# Tuning a minibinder against a phage tail protein

A glycine, the one residue without a side chain, sits in a short strand of our target, a Pseudomonas phage tail protein. That strand and the nearby helices form the site for an 88-residue minibinder.

Target sequence: MTIELPSGLVTGPNLISCIGELTLQDFDDLTDSTHIATQSADLAHYRFANAQGWLEEYVRTLMFLGWSLHEDAITTRTRSDISGSVADFLVRKAQAINDPRQGNAMIDTLGAFKSDTPAIYSLDKESLEGQRFQVVPARYDGAGNLNIAVFNLSLDAGTKKSNFMFWPWEQQTAVLVQQSAFLKLDRAILATRRELMAKKLREKVMQRFALRRKRATG

Starting binder: MLIELEYIGSLFLRSGSSYKIYFAVDPETGRSAKLWILDRGNEEPRYRVRLYDPETDSLSDAEEKPYADDLDEAIEIARDEAERYLSQ

Modelled complex:
Amino acid sequence: MTIELPSGLVTGPNLISCIGELTLQDFDDLTDSTHIATQSADLAHYRFANAQGWLEEYVRTLMFLGWSLHEDAITTRTRSDISGSVADFLVRKAQAINDPRQGNAMIDTLGAFKSDTPAIYSLDKESLEGQRFQVVPARYDGAGNLNIAVFNLSLDAGTKKSNFMFWPWEQQTAVLVQQSAFLKLDRAILATRRELMAKKLREKVMQRFALRRKRATG
Amino acid sequence: MLIELEYIGSLFLRSGSSYKIYFAVDPETGRSAKLWILDRGNEEPRYRVRLYDPETDSLSDAEEKPYADDLDEAIEIARDEAERYLSQ
């Protein structure tokens, strides 16, 4: 069955941008991987107090699922002053990469995200309005392997804003703190984990449904 | 049965269309499904409800009435489709 190729994804605190034409299965696996990694890291650490430990567990979970760490380390924390929106900053960072498709994918993803109310609400809630979120560029390399960068980001500003991604910050009022990791997918390993990923996702929803059933008066 | 849908993300397409993706679980069997609601933007009907089948790596329209004019209606169609699929 043919569908239009995706350009990007927002799920939980993750904003994923795609270069090239990821298959449905690669998108589904990437969605589930980032969701599971988020859940695992949240269970192990409070992300807003232990950002380093949180990111380490997020990456460790991805590695268990089949995403091998490409450069052996999570990068050191860096700080960038921002002026304008976080979205403007992300576009500029993507355009600075020597591959124009990175900038185009980010522009297309953020443009569509800007008008998607469920996605805006979800990202605001899951990130506590930008306190902690992930930007995940994804692309195929020359051998056809799916590669991702995980930019773990924190917006350090004096106030919190709904729709934080597009809020226009004044000069010297907001700082974006980042760390990153680079991973490559081993599809053979992930395939052996796919049933476990589905099981973990189902368990969370089943727990919520059981609580809802108890409250629903039959 | 009573199926709860959980919004798990939005997938953006090159055309400017998007999918809103929902996860559904049958609490008795533990079976699950993903429901992909296409937002067609300015086209009418605006929403198209599809089921993602991981076995075939494909999307198929909800059987009874795959189209809706607003998102709340589309979510109800998705819930009905999840109930149909998961009851098989």
């Amino acid at each position: 069955m043919t569908i239009e190729l995706p350009s990007g994804l927002v799920t939980g605190p993750n904003l994923i941008s795609c270069i090239g034409e990821l298959t449905l299965q690669d998108f589904d696996d990437l969605t589930d991987s980032t969701h599971i990694a988020t859940q695992s890291a949240d269970l192990a650490h409070y992300r807003f107090a232990n950002a380093q430990g949180w990111l380490e567990e997020y990456v460790r979970t991805l590695m268990f699922l089949g995403w091998s760490l490409h450069e052996d380390a999570i990068t050191t924390r860096t700080r960038s002053d921002i002026s304008g929106s976080v979205a403007d900053f992300l576009v500029r960072k993507a355009q600075a990469i020597n591959d124009p498709r990175q900038g185009n994918a980010m522009i297309d993803t953020l443009g569509a995200f800007k008008s998607d109310t469920p996605a805006i609400y979800s990202l605001d809630k899951e990130s506590l309005e930008g306190q902690r979120f992930q930007v995940v560029p994804a692309r195929y390399d020359g051998a056809g392997n799916l590669n991702i960068a995980v930019f773990n980001l924190s917006l350090d500003a004096g106030t919190k804003k709904s729709n934080f991604m597009f809020w226009p910050w004044e000069q010297q009022t907001a700082v974006l703190v980042q760390q990153s990791a680079f991973l490559k997918l081993d599809r053979a390993i992930l395939a052996t984990r796919r049933e476990l990923m589905a099981k973990k996702l189902r368990e969370k929803v089943m727990q919520r449904f059981a609580l809802r059933r108890k409250r629903a008066t039959g | 049965m009573l199926i709860e849908l959980e919004y798990i993300g939005s997938l953006f397409l090159r055309s400017g269309s998007s999918y809103k993706i929902y996860f559904a679980v049958d609490p008795e069997t533990g079976r699950s499904a993903k429901l992909w609601i296409l937002d067609r933007g300015n086209e009418e009907p605006r929403y198209r409800v599809r089921l993602y089948d991981p076995e075939t790596d494909s999307l198929s329209d909800a059987e009874e009435k795959p189209y809706a004019d607003d998102l709340d209606e589309a979510i109800e169609i998705a819930r009905d489709e999840a109930e149909r699929y998961l009851s098989q």

All structures here are computer models, and binding effects are predicted from them rather than measured.

The binder's first strand pairs with the target's strand around Gly8. Each design is compared with the current lead, initially the starting binder. Mutated residues always belong to the binder, and the residues they touch belong to the target.

## Y7V, S10K, F12N and L59F

Tyr7 touches Pro118, Ser10 hydrogen-bonds to Asp116, Phe12 covers Gly8, Ala112 and Phe113, and Leu59 meets Ile3. After these mutations, does the binder hold on more or less avidly?

Far less avidly, the model suggests, and no reliable pose emerges. Polar asparagine may suit Phe12's largely nonpolar patch poorly.

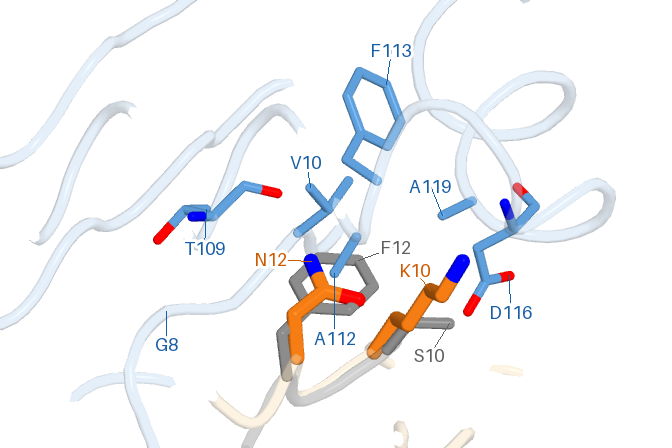
F12N and S10K overlaid on the lead's pose near target Gly8, Phe113 and Asp116, with old side chains gray, new ones orange and target residues blue. Each close-up shows one of several predicted models, with close polar atoms joined by dashes; the text follows the consensus of the predictions, so the two can differ.

## I3M, E28Q and S32D

Ile3 grazes Phe209, Glu28 grazes Arg213, and Ser32 rests against Arg202. What are these mutations likely to do to binding?

Likely diminish it greatly. The binder docks differently, with Asp32 just reaching Arg194. Such light original contacts hardly explain the loss.

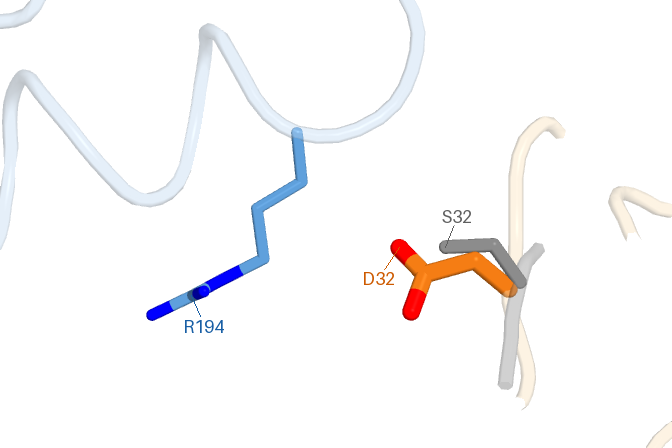
S32D near target Arg194, with the old binder overlaid on the new pose.

## K20L, V25L and K34E

Lys20 forms a salt bridge with Asp116, Lys34 with Asp28 and Asp32, and Val25 nestles against Arg202, Val205 and Met206. Do these mutations damage binding?

They do; predicted binding suffers badly, and docking becomes uncertain. Both positive charges disappear, and the aspartates probably repel Glu34.

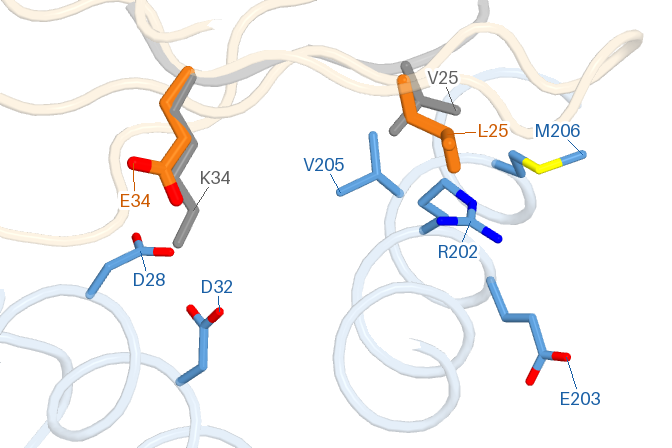
K34E and V25L overlaid on the lead's pose near target Asp28, Asp32 and Val205.

## F12V, K20R and V25A

Phe12 covers the Gly8 patch, Lys20 pairs with Asp116, and Val25 lies on the Val205 helix. Are these mutations tolerated without loss of affinity?

No, predicted affinity falls. Val12 keeps the strand pairing but loses Phe113, Arg20 makes no salt bridge, and Ala25 reaches only Arg202. Valine and alanine probably leave space unfilled.

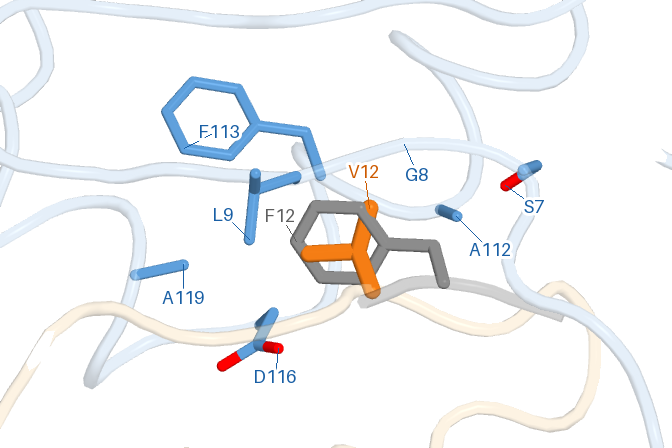
F12V beside target Gly8, Ala112 and Phe113.

## I3T, F12S and L13A

Ile3 brushes Phe209, Phe12 reaches Phe113, and Leu13 leans on Glu4 and Pro6. Would these mutations make the binder better?

Probably not; it looks far worse, with no dependable pose. All three shed nonpolar surface, which may loosen the first strand.

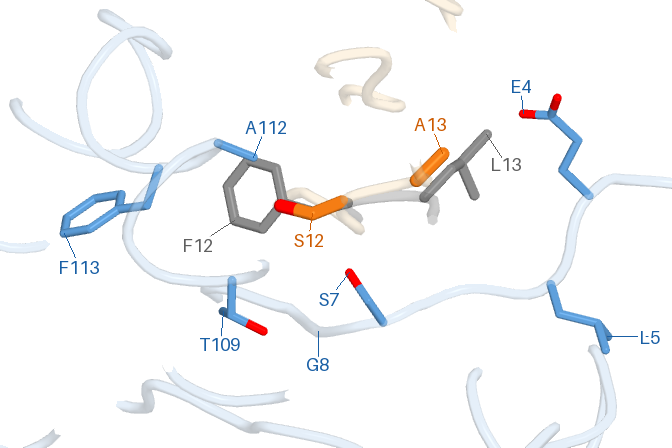
F12S and L13A overlaid on the lead's pose near target Glu4, Gly8 and Phe113.

## L11F, D57N and S58T

Leu11 contacts Pro6, Leu9 and Phe27, Asp57 hydrogen-bonds to Gln25's backbone, and Ser58 skims Leu24. Does binding become more or less avid?

Apparently neither; predicted binding is about unchanged, and the lead stays. Phe11 additionally reaches Thr31, while Asn57 drops the hydrogen bond. Gains and losses may cancel.

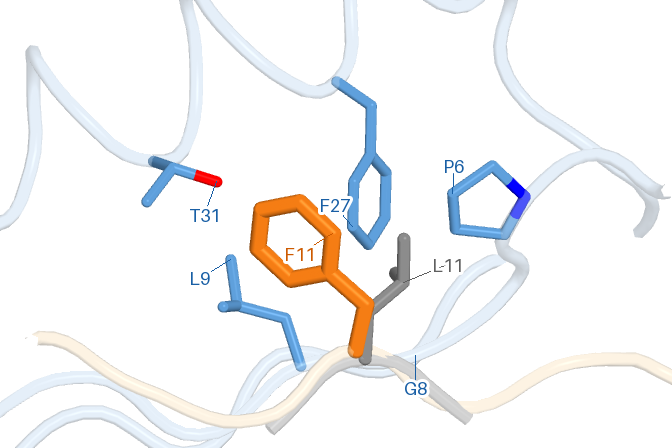
L11F among target Pro6, Leu9, Phe27 and Thr31.

## E6T, F12L and K34R

Glu6 pairs with Arg208, Phe12 sits over Gly8, and Lys34 bridges Asp28 and Asp32. What is this combination likely to do to binding?

Likely diminish it sharply; the model finds no convincing pose. Leucine stays nonpolar and arginine stays positive, so the cause is unclear.

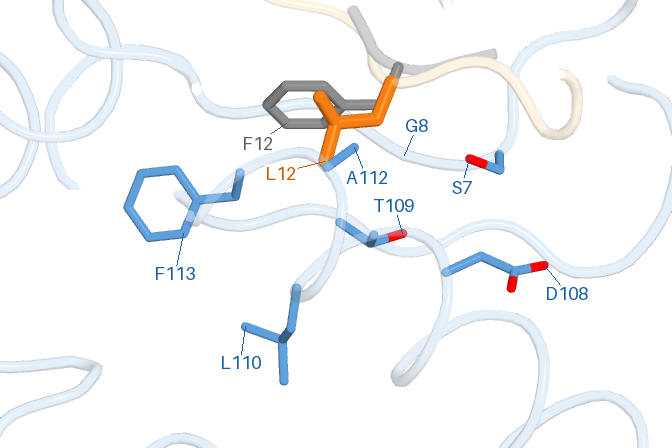
F12L overlaid on the lead's pose near target Gly8, Ala112 and Phe113.

## L2V, F12E, R14K and S15D

Leu2 grazes Phe209, Phe12 contacts Phe113 and Asp116, Arg14 bonds to Leu5's backbone, and Ser15 hydrogen-bonds to Glu4. Do these mutations harm binding?

They do, severely in the prediction, leaving no trustworthy pose. The new acids may be repelled by the target's Asp116 and Glu4.

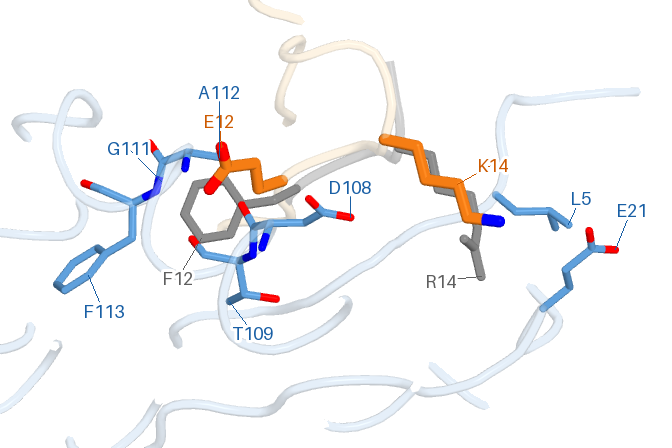
F12E and R14K overlaid on the lead's pose near target Leu5, Asp108 and Phe113.

## L13M, F23E, Y52F and L59F

Leu13 touches Pro6, Phe23 lies across Leu201, Arg202 and Val205, Tyr52 meets Leu24 and Asp28, and Leu59 contacts Ile3. Does affinity survive these mutations?

No, much of the predicted affinity is lost, and the pose is unresolved. Burying charged Glu23 against leucine and valine is a plausible cause.

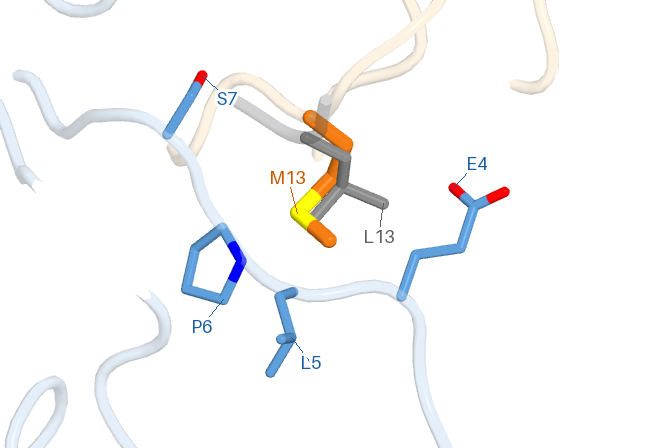
L13M overlaid on the lead's pose near target Glu4 and Pro6.

## E6W, S15K, K34M and L59Y

Glu6 touches Val205 and Arg208, Ser15 bonds to Glu4, Lys34 pairs with two aspartates, and Leu59 meets Ile3. Would these mutations improve the binder?

Probably not; it looks much worse and lacks a credible pose. Tryptophan may crowd the helix, and methionine cannot replace Lys34's salt bridges.

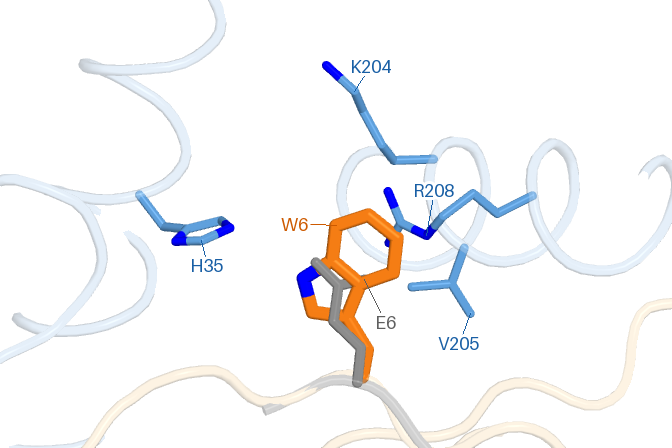
E6W overlaid on the lead's pose near target Lys204, Val205 and Arg208.

## L2Q, G9L, V25N and G30I

Leu2 skims Phe209, Gly9 skims Val10 and Thr11, Val25 contacts Val205, and Gly30's backbone bonds to Arg202. Is the resulting binder more or less avid?

Much less avid, by prediction. The pose shifts: Leu9 meets Ala119, Asn25 only brushes Met206, and binder Ile8 loses its backbone bond to target Thr11. Added bulk at position 9 may displace the strand.

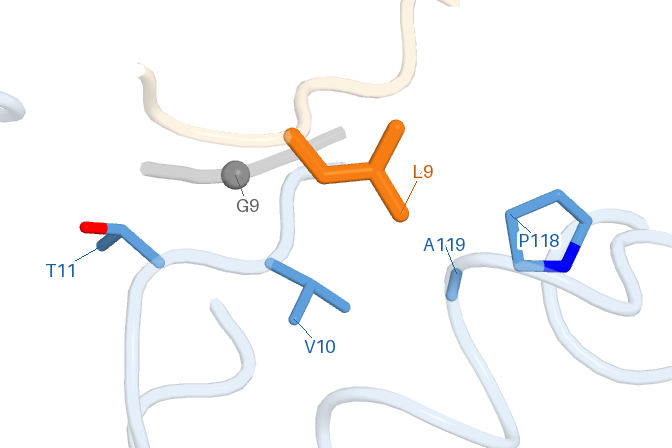
G9L near target Val10, Thr11 and Ala119.

## E6R, E28D and L59I

Glu6 forms a salt bridge with Arg208, Glu28 brushes Arg213, and Leu59 touches Ile3. What are these mutations likely to do to binding?

Likely nothing much, so the lead stays. Arg6 lies against Lys204 and Val205, while the other two make no lasting contact. The salt bridge seems dispensable.

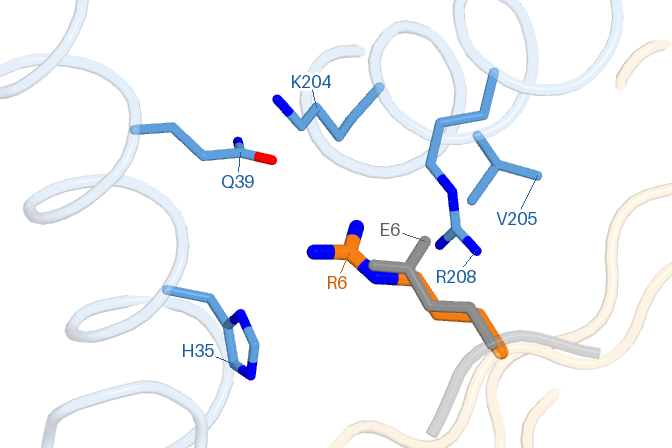
E6R beside target Lys204, Val205 and Arg208.

## R14K, P27V and S58K

Arg14 contacts Leu5 and Ser7, Pro27 rests on Phe209 and Arg213, and Ser58 grazes Met1 and Leu24. Do these mutations damage binding?

They don't; predicted binding improves, and this design becomes the current lead. Lys14 keeps its backbone bond and gains a salt bridge with Asp108, Val27 fits against Met206 and Phe209, and Lys58 has no steady partner. Either the charge pair or the nonpolar packing could be responsible.

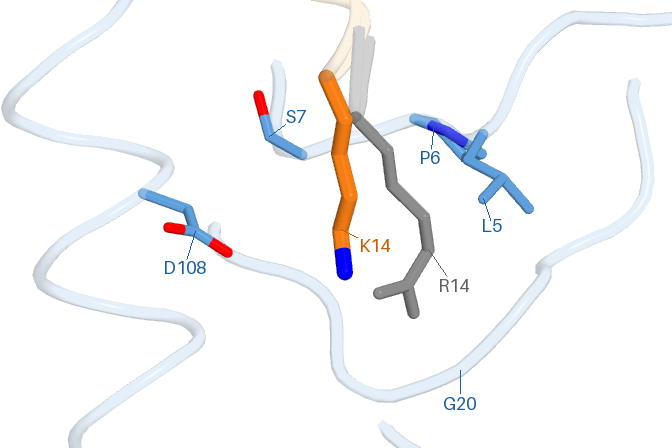
R14K near target Leu5 and Asp108.

## E6M, S10I, G30E and E64G

Glu6 pairs with Arg208, Ser10 and Gly30 make backbone bonds to Val10 and Arg202 respectively, and Glu64 has no regular contact. Are these mutations tolerated without loss of affinity?

Yes, and predicted affinity even improves, so all four enter the current lead. Met6 lies along Lys204, Val205 and Arg208, Ile10 keeps the strand pairing, and Glu30 adds contact with Met206, although binder Lys20 loses its salt bridge. Broader packing on the helix may explain the gain.

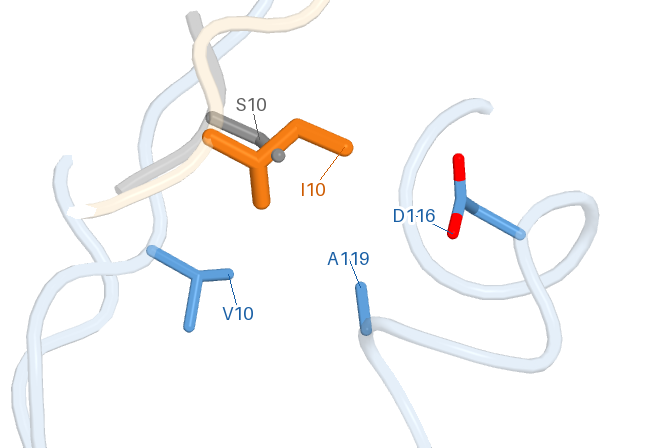
S10I near target Val10, Asp116 and Ala119.

## F12L, F23L and E55K

Phe12 covers the Gly8 patch, Phe23 spans Leu201, Arg202 and Val205, and Glu55 has no steady partner. Would these mutations make the binder better?

Probably not; predicted binding looks about unchanged, and the lead stays. Leu12 still reaches Ala112 and Phe113, and Leu23 retains Leu201 and Val205. A sizeable nonpolar side chain apparently suffices at both positions.

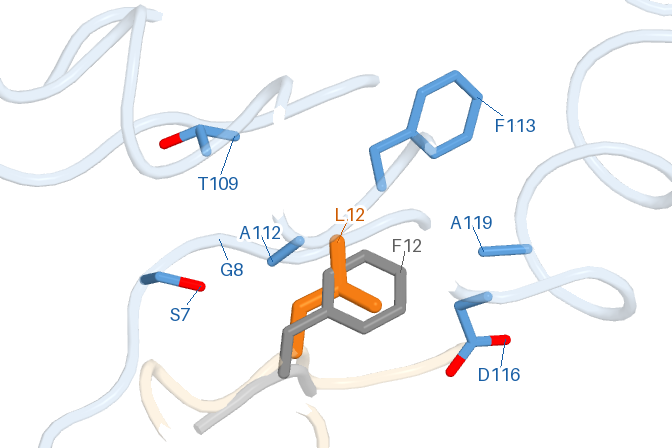
F12L beside target Gly8, Ala112 and Phe113.

## L13A, K34Y and Y52F

Leu13 now only skims the stretch from Glu4 to Ser7, Lys34 bridges Asp28 and Asp32, and Tyr52 touches Leu24 and Asp28. Does the binder grip more or less avidly?

Far less avidly, the model suggests, with no settled pose. Removing both lysine's charge and tyrosine's hydroxyl may leave the aspartates without partners.

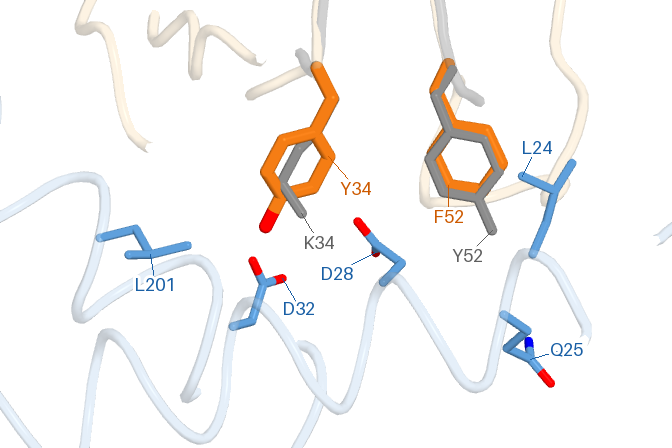
K34Y and Y52F overlaid on the lead's pose near target Leu24, Asp28 and Asp32.

## What this target wants

The best design carries E6M, S10I, R14K, P27V, G30E, S58K and E64G. It is predicted to bind far better than the starting binder, with a confidently modelled interface.

Final binder: MLIELMYIGILFLKSGSSYKIYFAVDVETERSAKLWILDRGNEEPRYRVRLYDPETDKLSDAEGKPYADDLDEAIEIARDEAERYLSQ

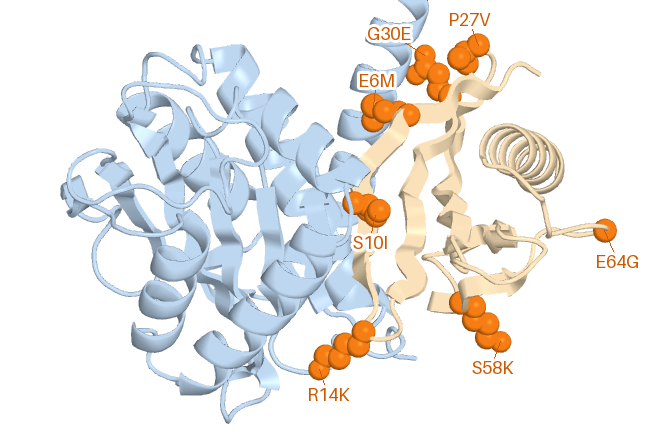
The final complex, with the target pale blue, the binder pale orange and mutated side chains as orange spheres.

The predictions favor backbone pairing between binder positions 8 to 14 and the target's strand, with phenylalanine or leucine at 12 over target Gly8, Ala112 and Phe113, and either residue at 11. Along the target's Val205 helix, they favor nonpolar side chains: methionine at 6, phenylalanine or leucine at 23, and valine at 25 and 27. They also favor lysine at 14, facing target Asp108, and at 34, facing target Asp28 and Asp32.

They disfavor small or polar residues at 12, an acid at 23 and bulk at 9. Every design that replaces binder Leu13, Val25, Lys34 or Tyr52 fares worse, even when the swap is conservative. Because mutations always come in groups, these preferences remain inferences.